# Mutating a nanobody against a DUF4304 protein

The target is a DUF4304 domain-containing protein from Actinomycetes.

Target sequence: MVKTILVEALNEVFKPLGFRKKSTNWYRVSGDLYCVVSVQDSSWDESCYVNIGFAPAAKVKASWLPESKCLVRFRADTITSISREGLDLLSGEVAEAGGEGGLRVALVEKVASPVARAVNSIDNIQGLTSLLRTSISDQVFIHREIRDELLAEG

Starting nanobody, numbered sequentially along the chain: EVQLVESGGGLVQPGGSLRLSCAASGFTINYLPVGWFRQAPGQEREFVALISRLRSPTDYSDSAKGRFTISRDNAKNTVYLQMNSLKPEDTGVYFCAAENGFGYSTDRQETAYWGQGTQVTVSS

Predicted starting complex, target first:
């Protein structure tokens, strides 16, 4: 249930920002950088994850690239201002005032909007590289193919 | 780097208690489903307990129900397994594991971050 409402919240926020949708994925090229935001079900419980993938736009030859194929991959809670309350909403067991409509509003405000702000703040390869030179790089997947290249400039 | 480190194992007599800890570094375990698993020599690793991202839990193996309690302490980025009324058949290496959100397999063992394990021995 939370996944369906989360997808609606993400679509409400990301569609006006020029993201295209494929299933539960929203993707866009901004400058030289490709970005995709994906919803992933937990296989351990009823919760969901929001994952974010980046790749140089020049490396994306099809219309889109799944998050699992991206060269830099984040869990949203790594780089966003999602509050503890927002992360709790992804648990799939949250009762919000106003039922599903109230849950959708909360997911827009506490999950989708923070993710969109984070993604918009990383709008080119230089911006991404600068972020990865911080301690956050210990919490993200960076494909071996480009790890040394991305992190070599110090 | 991402690490899970178990502690709290040891030698205990039947009927005794132990509290295992699973401390995470390099990521926040508080927002992930976390499980405890155990393995006796020559046997497959078996499920013991699971705590969801939800504040209320929890699933237990039949052998753990009523005796073991899984919990989390968000301030310490740590998950615990309180084991009471221990029996010789509880002997084994206990592993904690957290779901790796980047995994796309439905096999928990392939989609998890695993600790190194801590030995629990229940013997008179």
């Amino acid at each position: 249930m939370v996944k369906t409402i989360l997808v609606e919240a993400l679509n409400e926020v990301f569609k006006p920002l020029g993201f295209r949708k494929k299933s539960t994925n929203w993707y866009r090229v901004s400058g030289d950088l490709y970005c995709v935001v994906s919803v992933q079900d937990s296989s351990w419980d009823e919760s969901c994850y929001v994952n974010i993938g980046f790749a140089p736009a020049a490396k994306v030859k099809a219309s889109w690239l799944p998050e699992s194929k991206c060269l830099v991959r984040f869990r949203a809670d790594t780089i966003t201002s999602i509050s503890r309350e927002g992360l709790d909403l992804l648990s799939g067991e949250v009762a919000e005032a106003g039922g599903e409509g109230g849950l959708r509003v909360a997911l827009v405000e506490k999950v989708a909007s923070p993710v969109a702000r984070a993604v918009n703040s990383i709008d080119n390869i230089q911006g991404l590289t600068s972020l990865l030179r911080t301690s956050i790089s210990d919490q993200v997947f960076i494909h071996r193919e480009i790890r040394d290249e991305l992190l070599a400039e110090g | 780097e991402v690490q899970l480190v178990e502690s709290g194992g040891g030698l205990v007599q039947p009927g005794g208690s132990l509290r295992l800890s699973c401390a995470a570094s390099g990521f926040t375990i508080n927002y992930l489903p976390v499980g405890w698993f155990r393995q006796a020599p020559g046997q497959e690793r078996e499920f013991v307990a699971l705590i969801s991202r939800l504040r209320s839990p929890t699933d237990y193996s039949d052998s753990a129900k009523g005796r073991f309690t899984i919990s989390r302490d968000n301030a310490k980025n740590t998950v615990y397994l309180q084991m009471n009324s221990l029996k010789p058949e509880d002997t084994g290496v206990y592993f904690c594991a957290a779901e790796n959100g980047f995994g796309y397999s439905t096999d928990r063992q392939e989609t998890a971050y695993w600790g190194q394990g801590t030995q629990v021995t229940v013997s008179s």

All structures and binding effects here are computed predictions rather than measurements.

## 1. Pro33 to Asp and Ser52 to Gly

Q: Is predicted binding impaired by changing the binder's Pro33 to Asp and Ser52 to Gly?

A: Yes, impaired, so the starting design remains the reference. Pro33 in CDR1 rests against target Trp44 and Asp45, while Ser52 in CDR2 grazes that same aspartate. The mutant cannot be placed reliably. A new carboxylate may repel target Asp45, but neither mutation is tested alone.

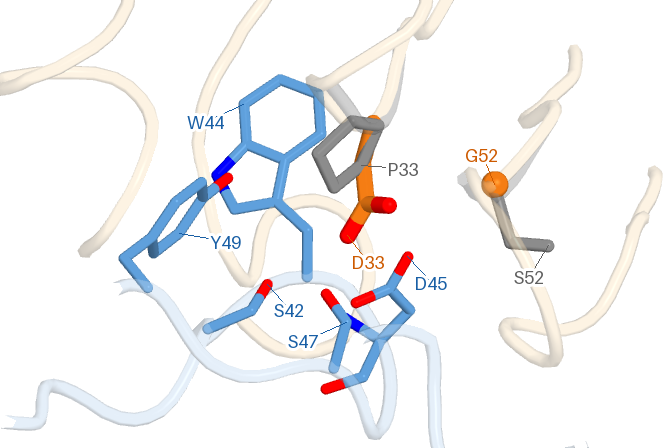
Pro33 to Asp and Ser52 to Gly, overlaid on the reference pose, with old side chains gray, new ones orange and target residues, including Trp44 and Asp45, blue. Dashes in these pictures mark polar contacts in a single prediction; the text goes by what most predictions agree on, which may be fewer bonds.

## 2. Tyr31 to Asn

Q: Rank Tyr31 to Asn against the reference: which is predicted to bind more strongly?

A: The mutant appears stronger and becomes the reference. In CDR1, Tyr31 lies against target Arg84 and Leu87, whereas Asn31 hydrogen-bonds to target Asp77 and Arg84. Binder Leu32 also gains contact with target Arg75. A small amide probably suits these charged helical residues better than a ring does.

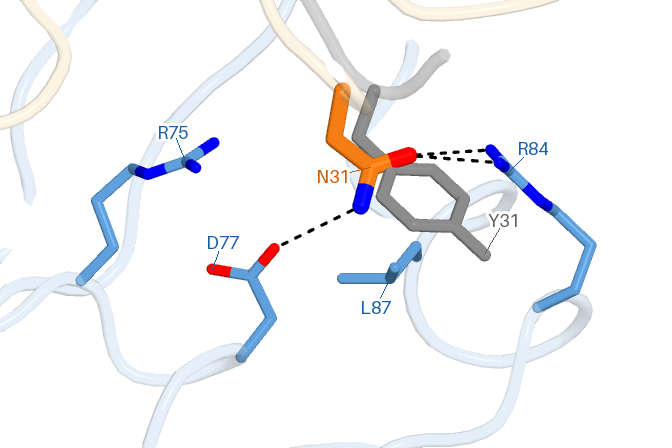
Tyr31 to Asn, with target Arg75, Asp77, Arg84 and Leu87.

## 3. Gly35 to Met and Glu99 to Met

Q: Do Gly35 to Met and Glu99 to Met leave binding intact?

A: No, they severely impair predicted binding and are dropped. Glu99 in CDR3 hydrogen-bonds to target Ser42 and Tyr49 and to the backbone of target Ser43 and Trp44. Gly35 only brushes that tryptophan. The mutant has no dependable pose. Methionine cannot replace the carboxylate's bonds, though added bulk at position 35 may also matter.

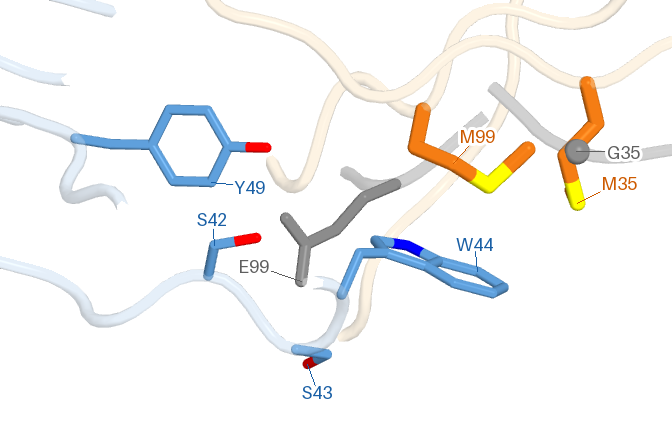
Gly35 to Met and Glu99 to Met, with target Ser42, Ser43, Trp44 and Tyr49.

## 4. Glu99 to Tyr

Q: Is predicted binding impaired by Glu99 to Tyr alone?

A: Yes, greatly, and Glu99 stays. Its hydrogen-bond network gives way to a complex too uncertain to interpret. This single mutation suggests that the target loop from Ser42 to Trp44 prefers a carboxylate, which can accept several hydrogen bonds at once.

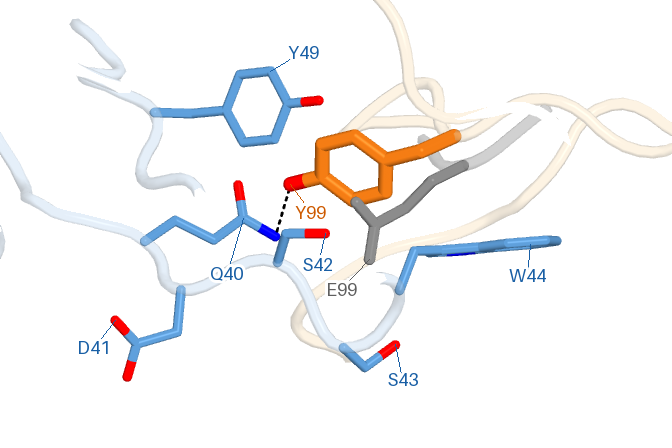
Glu99 to Tyr, with target Gln40 through Trp44 and Tyr49.

## 5. Gly101 to Pro

Q: Between Gly101 to Pro and the reference, which is expected to bind more strongly?

A: The mutant, which takes over as the reference. The Gly101 backbone in CDR3 hydrogen-bonds to target Asn51. The Pro101 backbone bonds to target Gln40 instead, and its ring sits against Tyr49 and Arg75 on the target's strands. Binder Arg108 also gains contact with target Trp44. Proline plausibly adds packing while stiffening the loop.

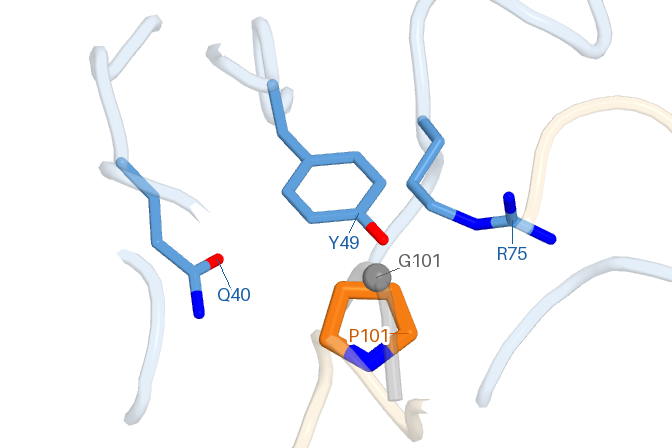
Gly101 to Pro, with target Gln40, Tyr49 and Arg75.

## 6. Arg53 to Tyr

Q: Does Arg53 to Tyr leave binding intact?

A: No, predicted binding falls sharply, so Arg53 is kept. This CDR2 residue lies along target Ser47 and Tyr49, hydrogen-bonds to the backbone of target Cys48, and bonds through its own backbone to target Asp45. No trustworthy pose emerges with tyrosine, whose rigid ring may be unable to follow arginine's slender, flexible path.

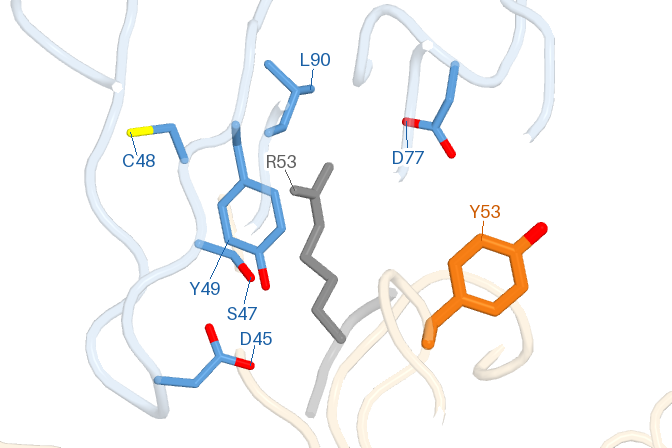
Arg53 to Tyr, with target residues including Asp45, Ser47, Cys48 and Tyr49.

## 7. Leu32 to Ala

Q: Is binding impaired by Leu32 to Ala?

A: No, it is predicted to be about the same, and the reference keeps Leu32. Leucine leans on target Tyr49, which alanine hardly reaches. Binder Asn30 meanwhile gains a hydrogen bond to target Arg84, perhaps offsetting the loss.

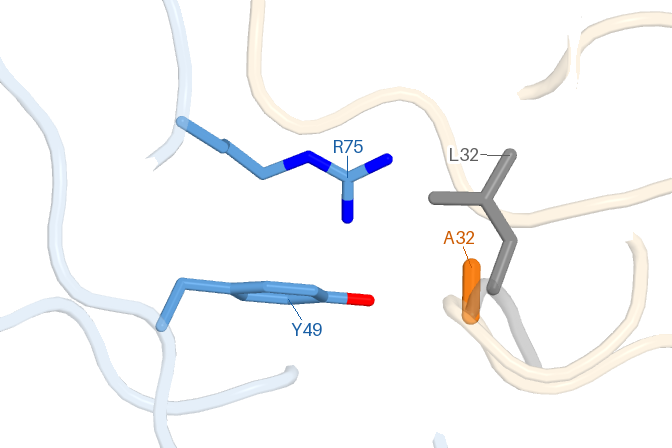
Leu32 to Ala, with target Tyr49 and Arg75.

## 8. Asn31 to Trp

Q: Rank Asn31 to Trp against the reference: which has stronger modelled binding?

A: The reference, so Asn31 stays. Asparagine contacts target Asp77 and hydrogen-bonds to target Arg84. Tryptophan instead rests on target Arg84 and Leu87, like the original tyrosine. Both aromatics trail asparagine, suggesting that polar bonding matters more here than bulk.

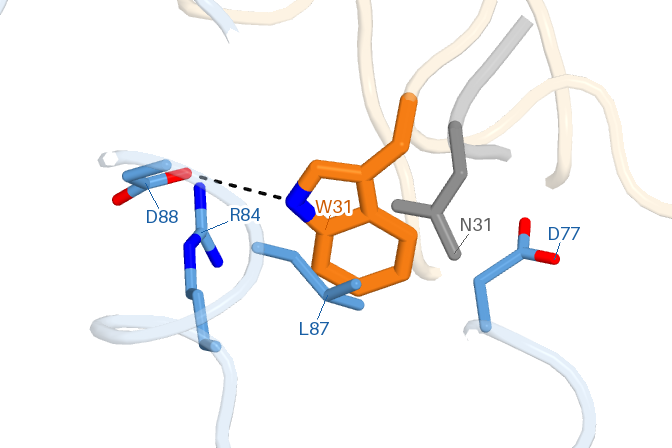
Asn31 to Trp, with target Asp77, Arg84, Leu87 and Asp88.

## 9. Ser56 to Arg

Q: Does Ser56 to Arg leave binding intact?

A: No, it impairs computed binding and is discarded. Ser56 in CDR2 has no consistent target contact at this stage. Arginine only skims target Glu93, while binder Glu99 gains a hydrogen bond to target Ser43. These contacts do not explain the decline.

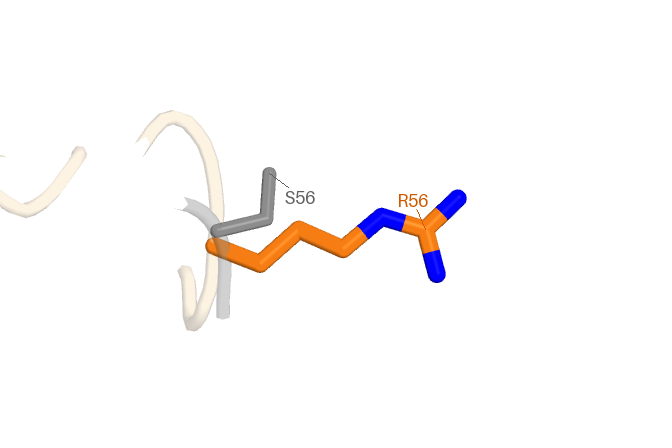
Ser56 to Arg, with no target residue near enough to draw.

## 10. Ser52 to Arg and Arg53 to Asp

Q: Is predicted binding impaired by Ser52 to Arg together with Arg53 to Asp?

A: Yes, severely, and the reference stands. Ser52 lightly touches target Asp45, and Arg53 engages that residue and target Ser47 through Tyr49. The mutant's placement is unreliable. Aspartate may be repelled by this acidic neighbourhood, or Arg52 may crowd it. The effects cannot be separated, though both mutants lacking Arg53 fare very poorly.

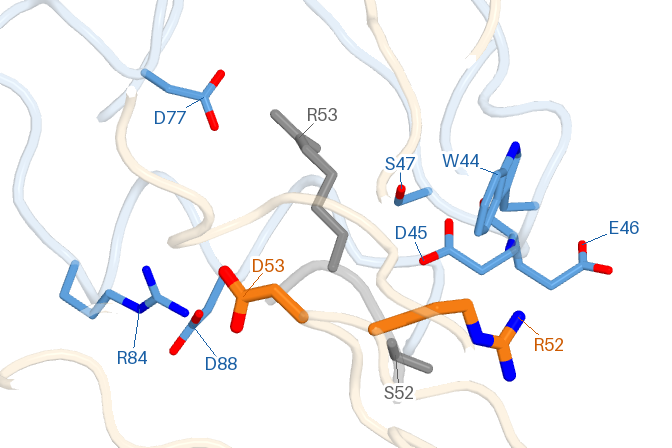
Ser52 to Arg and Arg53 to Asp, overlaid on the reference pose, with target residues including Asp45, Glu46 and Ser47.

## 11. Pro101 to Leu

Q: Which is predicted to bind more strongly, Pro101 to Leu or the reference?

A: The reference, by a wide margin, so Pro101 remains. Leucine keeps the backbone bond to target Gln40 and the packing with target Tyr49 and Arg75. However, binder Phe102 loses its backbone bond to target Arg73 and its contact with target Phe74, and binder Arg53 loses its backbone bond to target Asp45. Proline's constrained backbone may therefore position other residues in a way that neither leucine nor glycine can.

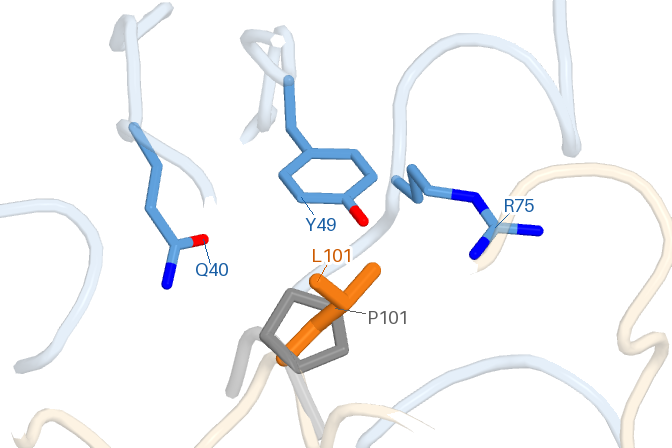
Pro101 to Leu, with target Gln40, Tyr49 and Arg75.

## 12. Asn30 to Ser and Gly103 to Ile

Q: Do Asn30 to Ser and Gly103 to Ile leave binding intact?

A: Yes, and they are predicted to improve it, so both enter the reference. Before and after, position 30 lacks a persistent target contact and position 103 only grazes target Gln40. Binder Tyr104, however, gains packing with target Gln40 and a hydrogen bond to target Asn51. Binder Glu99 gains a bond to target Ser43, while binder Phe102 loses contact with target Arg75. The benefit looks indirect and cannot be assigned to either mutation.

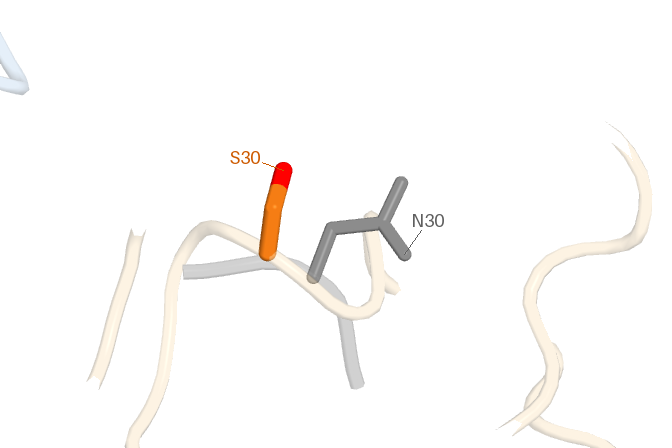
Asn30 to Ser, with no target residue close enough to show.

## 13. Leu32 to Tyr and Tyr104 to Pro

Q: Is modelled binding impaired by Leu32 to Tyr with Tyr104 to Pro?

A: Yes, impaired, and neither is kept. Tyr32 retains leucine's contact with target Arg75 but not with target Tyr49. Tyr104 lies against target Gln40 and Ser68 and hydrogen-bonds to target Asn51 and Glu67, all of which proline gives up. Binder Phe102 also leaves target Phe141, though binder Ser30 gains a backbone bond to target Arg84. Losing Tyr104 is a plausible cause, but it is not isolated.

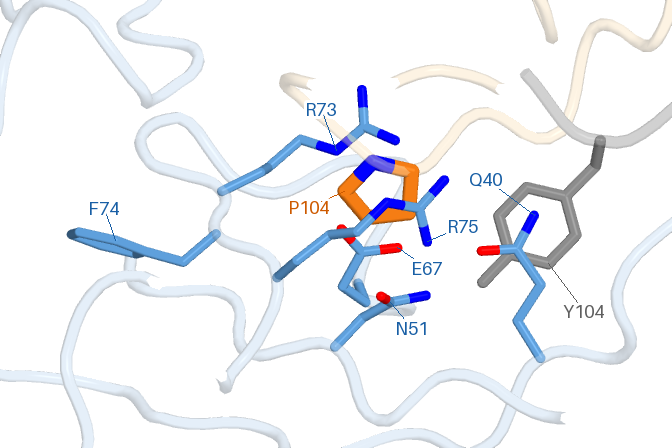
Tyr104 to Pro, with the reference binder overlaid on the mutant pose near target Gln40, Asn51 and Glu67.

## 14. Pro57 to Lys

Q: Rank Pro57 to Lys against the reference: which is expected to bind more strongly?

A: The mutant appears stronger and becomes the reference. Pro57 in CDR2 rests on target Glu93, whereas lysine forms a salt bridge with target Glu46. Binder Arg53 shifts its hydrogen bond from the target backbone at Cys48 to that at Leu87, meeting target Ser91 and nearing the like-charged target Arg84. Binder Asn31 loses its bond to target Asp77, and framework Phe37 its contact with target Trp44. The salt bridge may outweigh these costs, although freeing the backbone could also contribute.

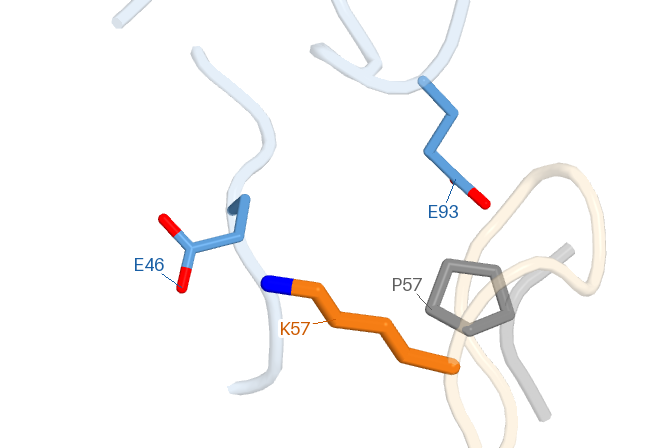
Pro57 to Lys, with target Glu46 and Glu93.

## 15. Glu99 to Tyr in the current reference

Q: Does Glu99 to Tyr leave binding intact in this background?

A: No, it impairs predicted binding, though less than before, and Glu99 stays. Tyrosine preserves the packing with target Ser42, Trp44 and Tyr49 but trades glutamate's hydrogen-bond network for a bond to target Gln40. Binder Lys57 also loses its salt bridge. New backbone bonds from binder Asn31 to target Tyr49 and binder Ile103 to target Gln40 apparently fail to compensate.

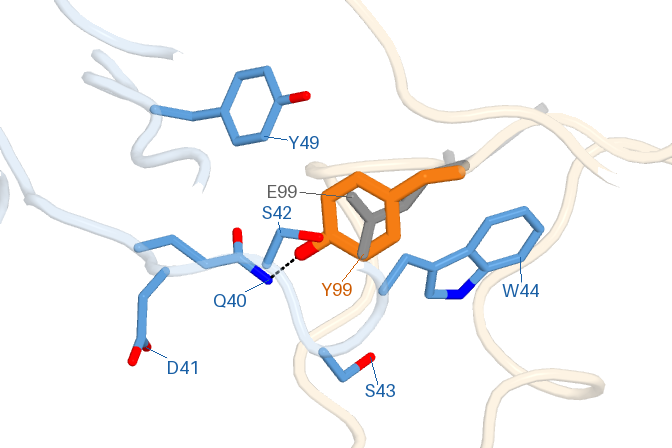
Glu99 to Tyr, with target residues including Gln40, Ser42, Trp44 and Tyr49.

## What the predictions favor

The best design is mutant 14, predicted to bind far better than the start. It carries Asn30 to Ser, Tyr31 to Asn, Pro57 to Lys, Gly101 to Pro and Gly103 to Ile, and its interface is modelled with confidence.

Final sequence: EVQLVESGGGLVQPGGSLRLSCAASGFTISNLPVGWFRQAPGQEREFVALISRLRSKTDYSDSAKGRFTISRDNAKNTVYLQMNSLKPEDTGVYFCAAENPFIYSTDRQETAYWGQGTQVTVSS

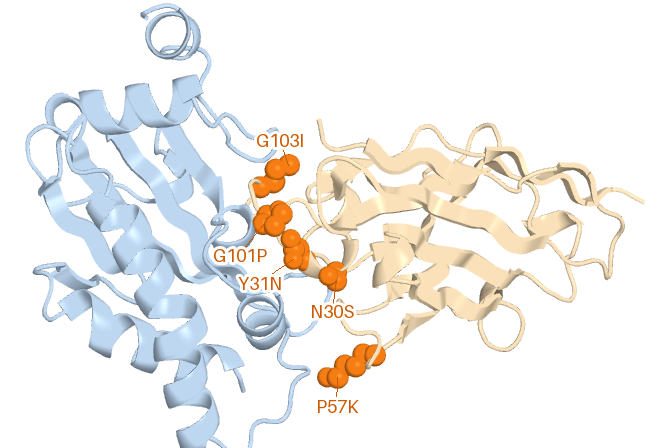
The final complex, with the target pale blue, the binder pale orange and side chains that differ from the start as orange spheres.

In CDR3, the predictions favor a carboxylate at 99 for target Ser42, Ser43 and Tyr49, and proline at 101 against the target's strands. Binder Phe102 and Tyr104 add aromatic contacts nearby, while binder Pro33, Leu50 and Ala112 help surround target Trp44, although none of these is mutated alone.

In CDR1, they favor a small polar residue at 31, facing target Asp77 and Arg84, while position 32 tolerates alanine. In CDR2, they favor arginine at 53 and lysine at 57, the latter paired with target Glu46. In the final model, binder residues 52 to 56 also hydrogen-bond to target Glu93.

The mutations to avoid are aromatics at 31, tyrosine at 53 or 99, arginine at 56 and leucine at 101. Paired mutations also argue, less directly, against aspartate at 33 or 53 and proline at 104.